Nanobody design against an HTH merR-type domain-containing protein

The target is an HTH merR-type domain-containing protein from Cytophagales.

Target sequence: MDSSDKRFFGIQEVAERFGVNASKLRYYEKEFPSLKPQKNRSGERVYAQSDIDHIAEIIHLTTEKGMKLAAVKAHLRTKNTRHDENKQMINKLVRIKKFLEELRDSLPDGSKPENNRPEPSETSG

Starting nanobody, numbered sequentially rather than by an antibody scheme: QLQLVESGGGLVQAGGSMRLSCAASRNIAYYQMGWHRQAPGKQRELVAKIIFTNPKYADSVKGRFTISRDNTKNTVYLQMNSLKVEDTAVYYCAAISYSSGETYWGQGTQVTVSS

This is the structural model for those sequences.
């Protein structure tokens, strides 16, 4: 089986990747409504890549940011119900953007020219 | 691709200390980091790993070796104290992506402990 094309992952593999036990993952599912892995016909949880990335986000917030689980839960919940301070949201989005860019691909080393194209797109009028 | 470059290896007397470094080309906050070693005629074995903030050590090095990470420098360290001849090996830095599960290896650095 080619693991690089895996569409779904079992709970044991996911637990090992994040250094947690399976009960911790079930606890996260219970605490975070946005984390809803599908279940196969046997009732076993199957995690898609989006679930993996979401779990990584949760753990990043709890470890690197030092947030207690309750604070992470409250943060994600208030993200839906309050449009609080744009400044704090912008800072968090910048950090998430950097995280997602690292997961997605390598960025160019900056060789793409920033050109001051003299093409005027003056549409005065 | 994540690139890992080890440094700090060399020759050291038994009882001495040595610090290995592993510089990464990307933000190591998104990877579990570890050190493995391979002695002549033996299989590669885990020495230490750090998953987020939690270190774990092989029994043979516990109390003598310390893994640490500095995310601001994208660098992982292995402080090795009270070195023994049996610690002689090529030491490899390893990283496992939390997102993909893919493993990346450095090219290794030789540590030789003389009696």
């Amino acid at each position: 089986m080619d693991s690089s094309d895996k569409r779904f992952f079992g709970i044991q593999e996911v637990a090992e990747r994040f250094g947690v036990n399976a009960s911790k993952l079930r606890y996260y599912e219970k605490e975070f409504p946005s984390l809803k892995p599908q279940k196969n016909r046997s009732g076993e949880r199957v995690y898609a890549q989006s679930d993996i990335d979401h779990i990584a986000e949760i753990i990043h917030l709890t470890t690197e940011k030092g947030m207690k689980l309750a604070a992470v839960k409250a943060h994600l919940r208030t993200k839906n119900t309050r449009h609080d301070e744009n400044k704090q949201m912008i800072n968090k989005l910048v950090r998430i953007k950097k995280f997602l860019e690292e997961l997605r691909d390598s960025l160019p080393d900056g060789s793409k020219p920033e050109n001051n194209r003299p093409e005027p797109s003056e549409t005065s009028g | 691709q994540l690139q890992l470059v080890e440094s700090g290896g060399g020759l050291v007397q038994a009882g001495g200390s040595m610090r290995l470094s592993c510089a990464a080309s990307r933000n190591i906050a998104y990877y579990q980091m570890g050190w493995h070693r391979q002695a002549p005629g033996k299989q590669r074995e885990l020495v230490a790993k750090i998953i987020f903030t939690n270190p774990k050590y092989a029994d043979s090095v516990k109390g003598r070796f310390t893994i640490s990470r500095d995310n601001t420098k994208n660098t992982v360290y292995l402080q090795m104290n009270s070195l023994k001849v049996e610690d002689t090996a090529v030491y490899y830095c390893a990283a496992i992506s939390y997102s993909s599960g893919e493993t990346y290896w450095g090219q290794g650095t030789q540590v030789t402990v003389s009696s």

All structures and effects described here are model predictions, and none has been checked by experiment.

The first design carries R26T+Y30V+G101E, changing CDR1 and CDR3. The starting nanobody cannot be placed reliably on the target, so the old residues have no known partners. The design is a poorer predicted binder. Its own position is also uncertain, leaving no contacts to explain the result, and the starting sequence is kept.

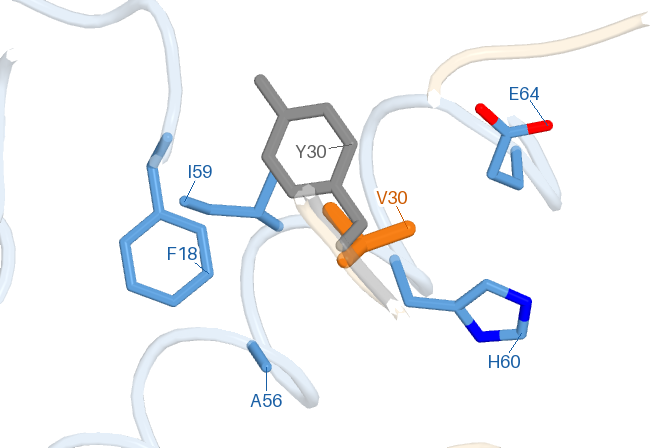
Y30V near target F18, A56 and H60, with the old binder laid onto the new pose, the old side chain gray, the new one orange and target residues blue. Here and below, any dashes link polar atoms that lie close in one sampled model; the discussion ignores those that don't recur across predictions.

I96R+Y98F+G101T changes CDR3 of the starting nanobody, again with no earlier contacts to go on. It is predicted to improve binding and becomes the best design so far. The nanobody now has a defined position: its F98 lies against target R17 and F18 and makes a backbone hydrogen bond to R17, while its T101 grazes R17. Binder R96 also sits near target R17, a pairing of positive charges that does not readily explain a gain. This design alone cannot show which substitution matters.

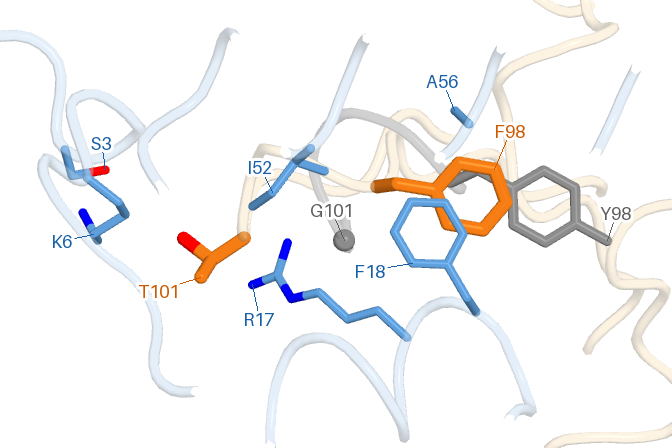
Y98F+G101T with target R17, F18, I52 and A56.

T53N+S97N+T101I alters residues in light contact: binder T53, in CDR2, brushes target T63 and E64, and binder S97 and T101 just reach target R17. The result is a poorer predicted binder and is set aside. The model no longer settles on a binding position, and the faint earlier contacts do not explain why.

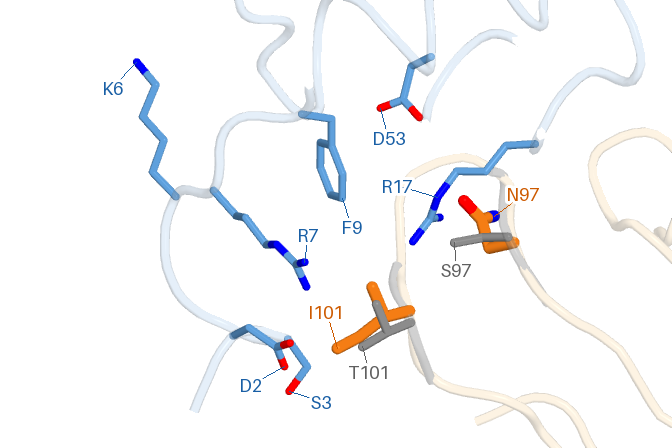
S97N+T101I with target K6, R7, F9 and R17.

F98Y+T101G restores the starting residues where binder F98 meets target R17 and F18 and binder T101 grazes R17. Predicted binding is essentially unchanged, so the best design so far keeps F98 and T101. Binder Y98 retains the backbone hydrogen bond and the contact with F18, and G101 still skims R17. Binder R96 gains a salt bridge to target E16, binder S99 a backbone hydrogen bond to target R17, and binder I51 a contact with target G19. Binder Y30, however, loses its packing against target A56, E57 and H60, which may offset those gains. Since this design differs from the start only by I96R, the arginine appears sufficient for the earlier improvement.

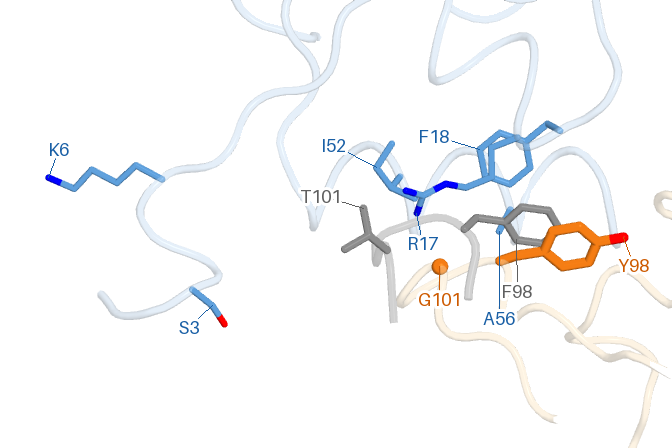
F98Y+T101G with target K6, R17, F18 and I52.

A29K+Y30R+T101E adds charges to CDR1 and CDR3. Binder A29 lightly touches target H60 and E64, binder Y30 rests on target A56, E57 and H60, and binder T101 is at the edge of target R17. Together the substitutions are predicted to impair binding severely, and they are dropped. No dependable complex is modelled. Positive side chains might seem suited to the target's glutamates, but they may be a poor exchange for a tyrosine ring lying along the helix.

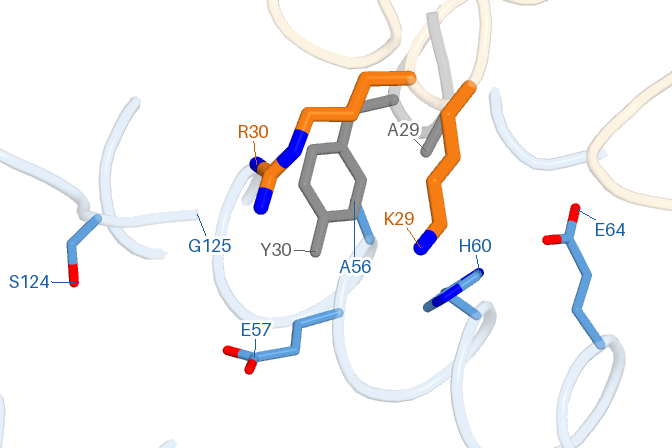
A29K+Y30R with target A56, E57, H60 and E64.

A29I+T53V replaces binder A29, in marginal contact with target H60 and E64, and binder T53, in marginal contact with target T63 and E64. This is a much better predicted binder, and both substitutions are carried forward. Binder I29 now packs against target E57 and H60, and binder V53 against target T63 and E64. Binder Y30 trades its contact with target H60 for one with D53, binder N71 reaches H60, and binder S99 loses a hydrogen bond to D53. Branched nonpolar side chains probably fit well against the histidine ring and the carbon portions of these polar helix residues, though the share of each substitution is unknown.

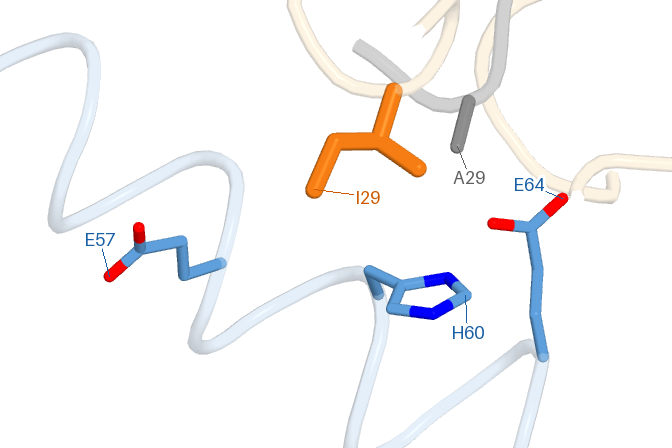
A29I with target E57, H60 and E64.

In Y30L+F98Y, the CDR1 tyrosine being replaced lies on target D53, A56 and E57 and hydrogen bonds to E57, while binder F98 contacts target R17 and F18. The design is a far poorer predicted binder than the best design so far and is discarded. It has no reliable placement. Y30L is the likelier cause, because leucine offers neither the flat ring nor the hydroxyl, and Y98 has already been tolerated alongside G101.

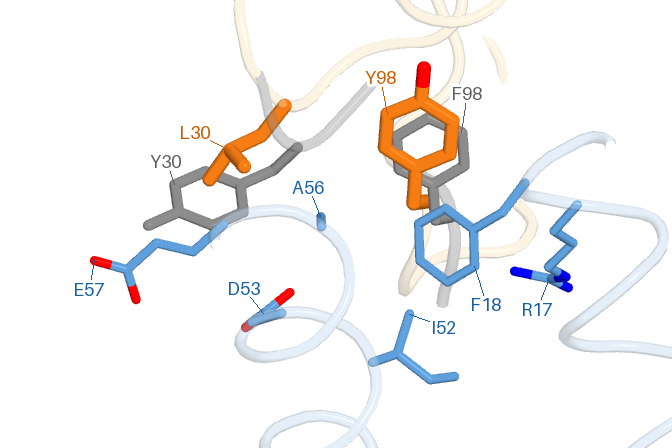
Y30L+F98Y with target R17, F18, D53, A56 and E57.

F52I+V53I+S99G spans CDR2 and CDR3. Binder F52 sits among target F18, A56, I59, H60 and E64, binder V53 against target T63 and E64, and binder S99 against target Q49 and I52. The combination is predicted to impair binding greatly and is not kept. Binder I53 preserves the valine's contacts, but the isoleucine at binder position 52 reaches only target I59 and E64, and binder G99 merely skims target F9, R17, Q49 and I52. Reduced packing at binder positions 52 and 99 is the likely cost.

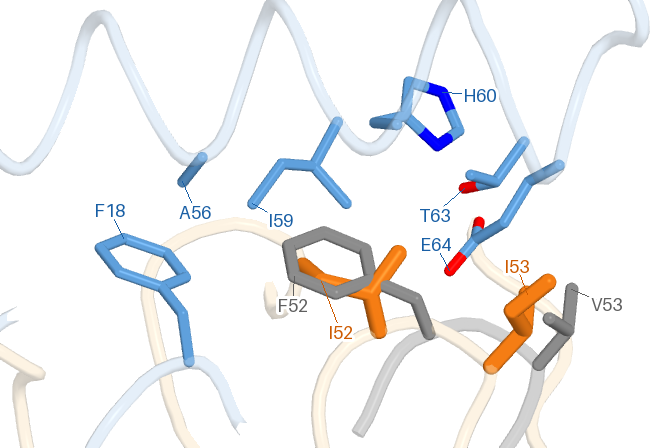
F52I+V53I with target F18, I59, H60, T63 and E64.

I29V+R96E shortens the CDR1 side chain resting on target E57 and H60 and reverses the CDR3 charge beside target R17. A much poorer predicted binder results, so I29 and R96 stay. The complex is too uncertain to show new contacts. Although glutamate might be expected to attract R17, the outcome fits the earlier sign that binder R96 is useful. The smaller valine may also pack less well.

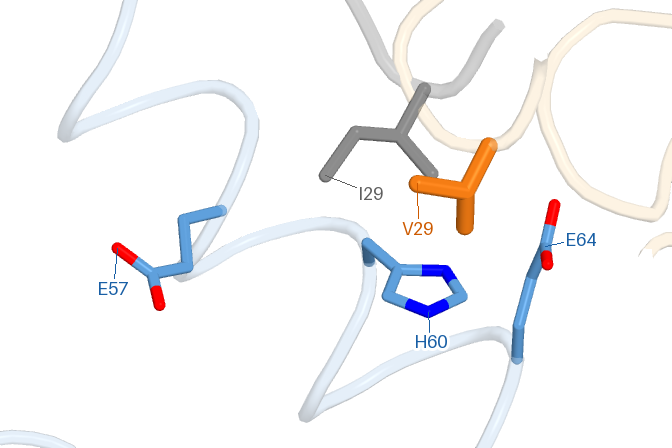
I29V with target E57, H60 and E64.

Next comes I51L+S99P, where binder I51 in CDR2 contacts target F18 and binder S99 contacts target Q49 and I52. The pair is predicted to impair binding sharply and is dropped. The nanobody's position becomes uncertain. Proline removes a backbone NH and restricts the loop's shape, while leucine moves the side-chain branch next to F18, and either could disturb the fit.

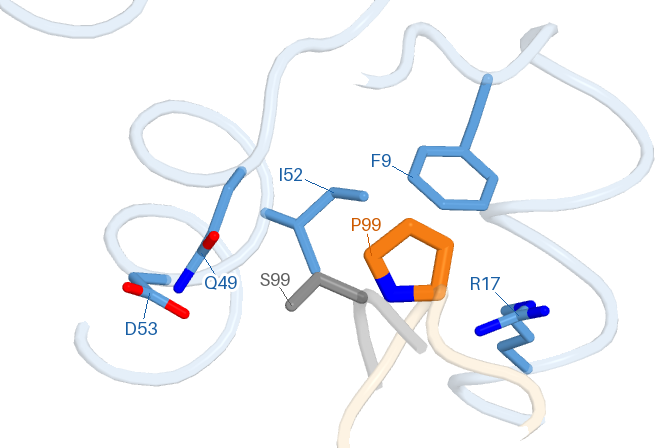
S99P laid onto the earlier design's pose, with target R17, Q49, I52 and D53.

S97D+F98Y changes neighbours in CDR3, of which S97 only brushes target R17 and F98 lies against target R17 and F18. The design is a far poorer predicted binder, and neither substitution is retained. No trustworthy binding position emerges. Given the earlier tolerance of Y98, suspicion falls on the aspartate. As with R96E, adding an acid near target R17 brings no evident benefit, perhaps because it changes how the loop sits.

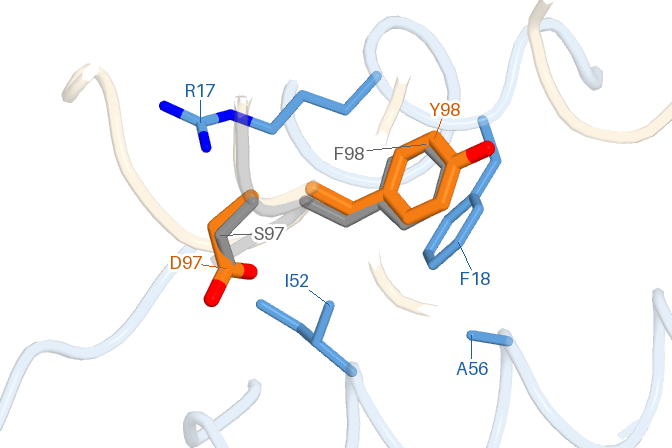
S97D+F98Y laid onto the earlier design's pose, with target R17, F18, I52 and A56.

F52Y+S99H enlarges binder F52, surrounded by target F18, A56, I59, H60 and E64, and binder S99, next to target Q49 and I52. This is predicted to impair binding strongly, leaving the best design so far unchanged. The variant cannot be placed with confidence. An added hydroxyl may be hard to bury in the largely nonpolar patch, or histidine may be too bulky for the serine's space.

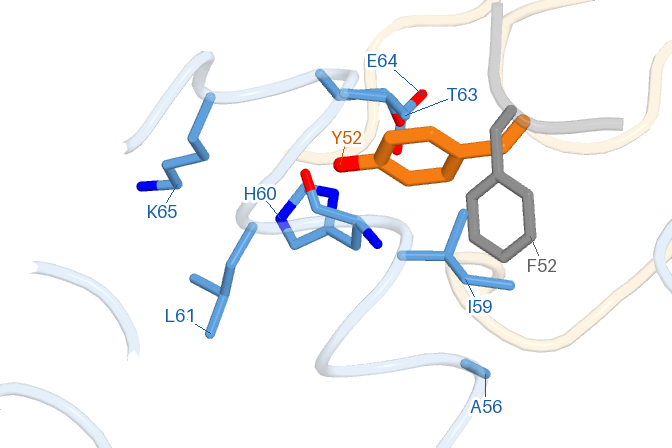
F52Y laid onto the earlier design's pose, with target A56, I59, H60 and E64.

Y30R+I51E puts charges in place of binder Y30, which covers target D53, A56 and E57, and binder I51, which touches target F18. The outcome is a much poorer predicted binder, which is set aside. With no settled complex to inspect, plausible causes are the loss of the tyrosine's packing and hydrogen bond, and the cost of putting a carboxylate against a nonpolar ring.

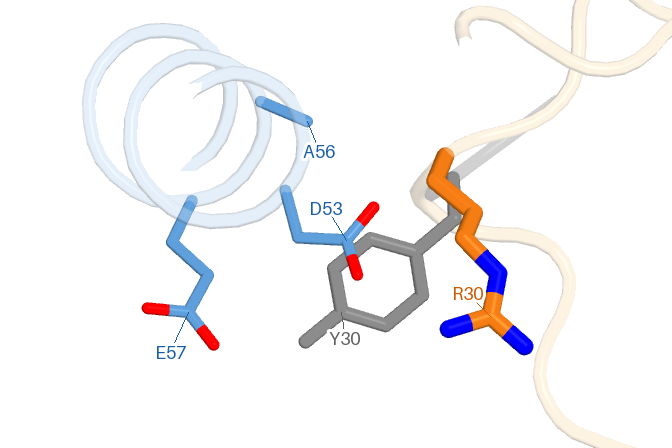
Y30R laid onto the earlier design's pose, with target D53, A56 and E57.

F98Y+T101G is now made in the nanobody carrying I29 and V53. Here binder F98 contacts target R17 and F18, and binder T101 grazes target R7 and R17. The design is a better predicted binder and becomes the best design so far. Binder Y98 keeps the phenylalanine's packing and backbone hydrogen bond, and G101 stays in faint contact with R17. A backbone hydrogen bond to target R17 shifts from binder S100 to S99, which also regains its hydrogen bond to target D53. Glycine's flexibility may permit this adjustment, although its effect is not separated from the tyrosine's. The same pair is neutral in the earlier background, so its value appears to depend on the rest of the interface.

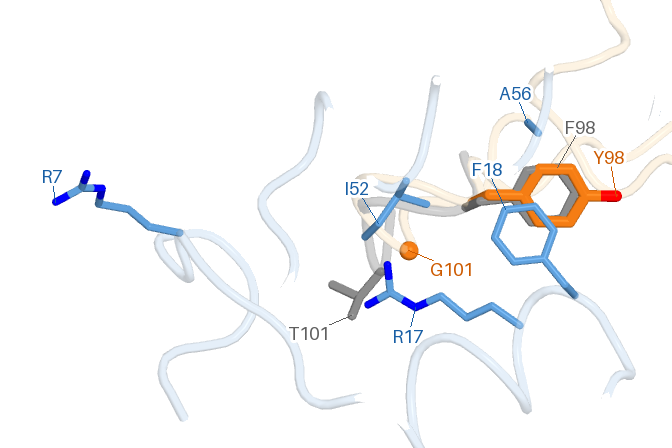
F98Y+T101G with target R7, R17, F18 and I52.

F52S+G101S puts serine in place of the CDR2 ring that contacts target F18, A56, I59, H60 and E64, and of the CDR3 glycine bordering target R17. It is predicted to impair binding and is not carried forward. Binder S52 engages only target E64, through packing and a hydrogen bond. Binder Q32 and S100 gain hydrogen bonds to target R17, and binder Y98 reaches target A56. Meanwhile, binder framework residue R69 loses its salt bridge to target E64, and binder S99 loses its hydrogen bonds to target R17 and D53. The new contacts probably cannot make up for these losses and the missing ring.

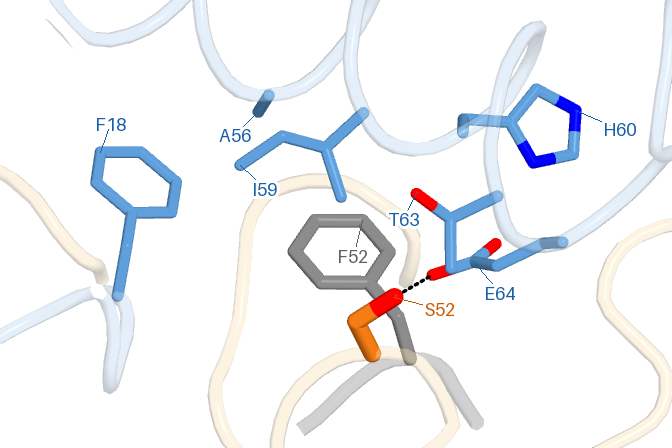
F52S with target F18, A56, I59, H60 and E64.

F52V+Y98L exchanges aromatic side chains for aliphatic ones at binder F52, which bridges target F18 and the helix around H60, and binder Y98, which lies on target R17 and F18. The design is a far poorer predicted binder and is discarded. Its placement is unresolved, possibly because the smaller side chains cannot cover the surface around target F18.

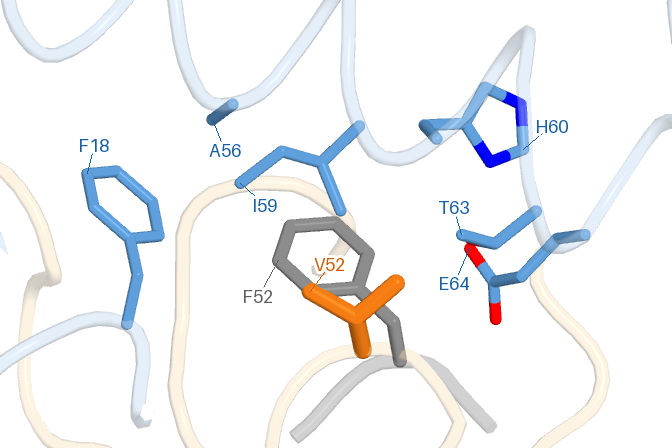
F52V laid onto the earlier design's pose, with target F18, A56, I59 and H60.

The best design overall is the one obtained by making F98Y+T101G after A29I+T53V. It differs from the start by A29I+T53V+I96R and is a much better predicted binder, with a confidently modelled interface.

Final nanobody sequence: QLQLVESGGGLVQAGGSMRLSCAASRNIIYYQMGWHRQAPGKQRELVAKIIFVNPKYADSVKGRFTISRDNTKNTVYLQMNSLKVEDTAVYYCAARSYSSGETYWGQGTQVTVSS

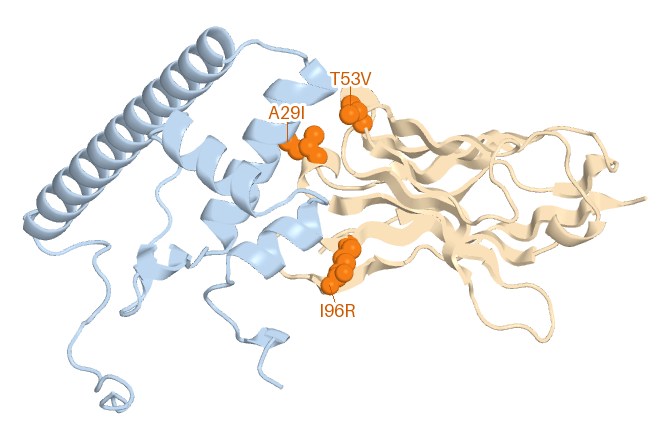
The whole final complex, with the target pale blue, the binder pale orange and the side chains that differ from the start as orange spheres.

The predictions favor a binder that covers target F18 and the helical face from D53 to E64 with aromatic and branched nonpolar side chains. On the binder, that means phenylalanine at 52, isoleucine at 51, tyrosine at 30 to pack and hydrogen bond with target E57, and the pair I29 and V53 along the helix. Binder framework residues R69 and N71 add a salt bridge and a hydrogen bond to target E64. In CDR3, the predictions favor arginine at 96 despite the nearby target R17, an aromatic ring at 98, best as tyrosine paired with G101, and serine at 99 to hydrogen bond with target R17 and D53.

The predictions disfavor replacing binder F52, Y30 or S99, and placing acidic residues at binder positions 51, 96 or 97. These cautions come from combined substitutions, so individual blame remains an inference. Across the designs, close packing is a better guide to predicted binding than matching opposite charges.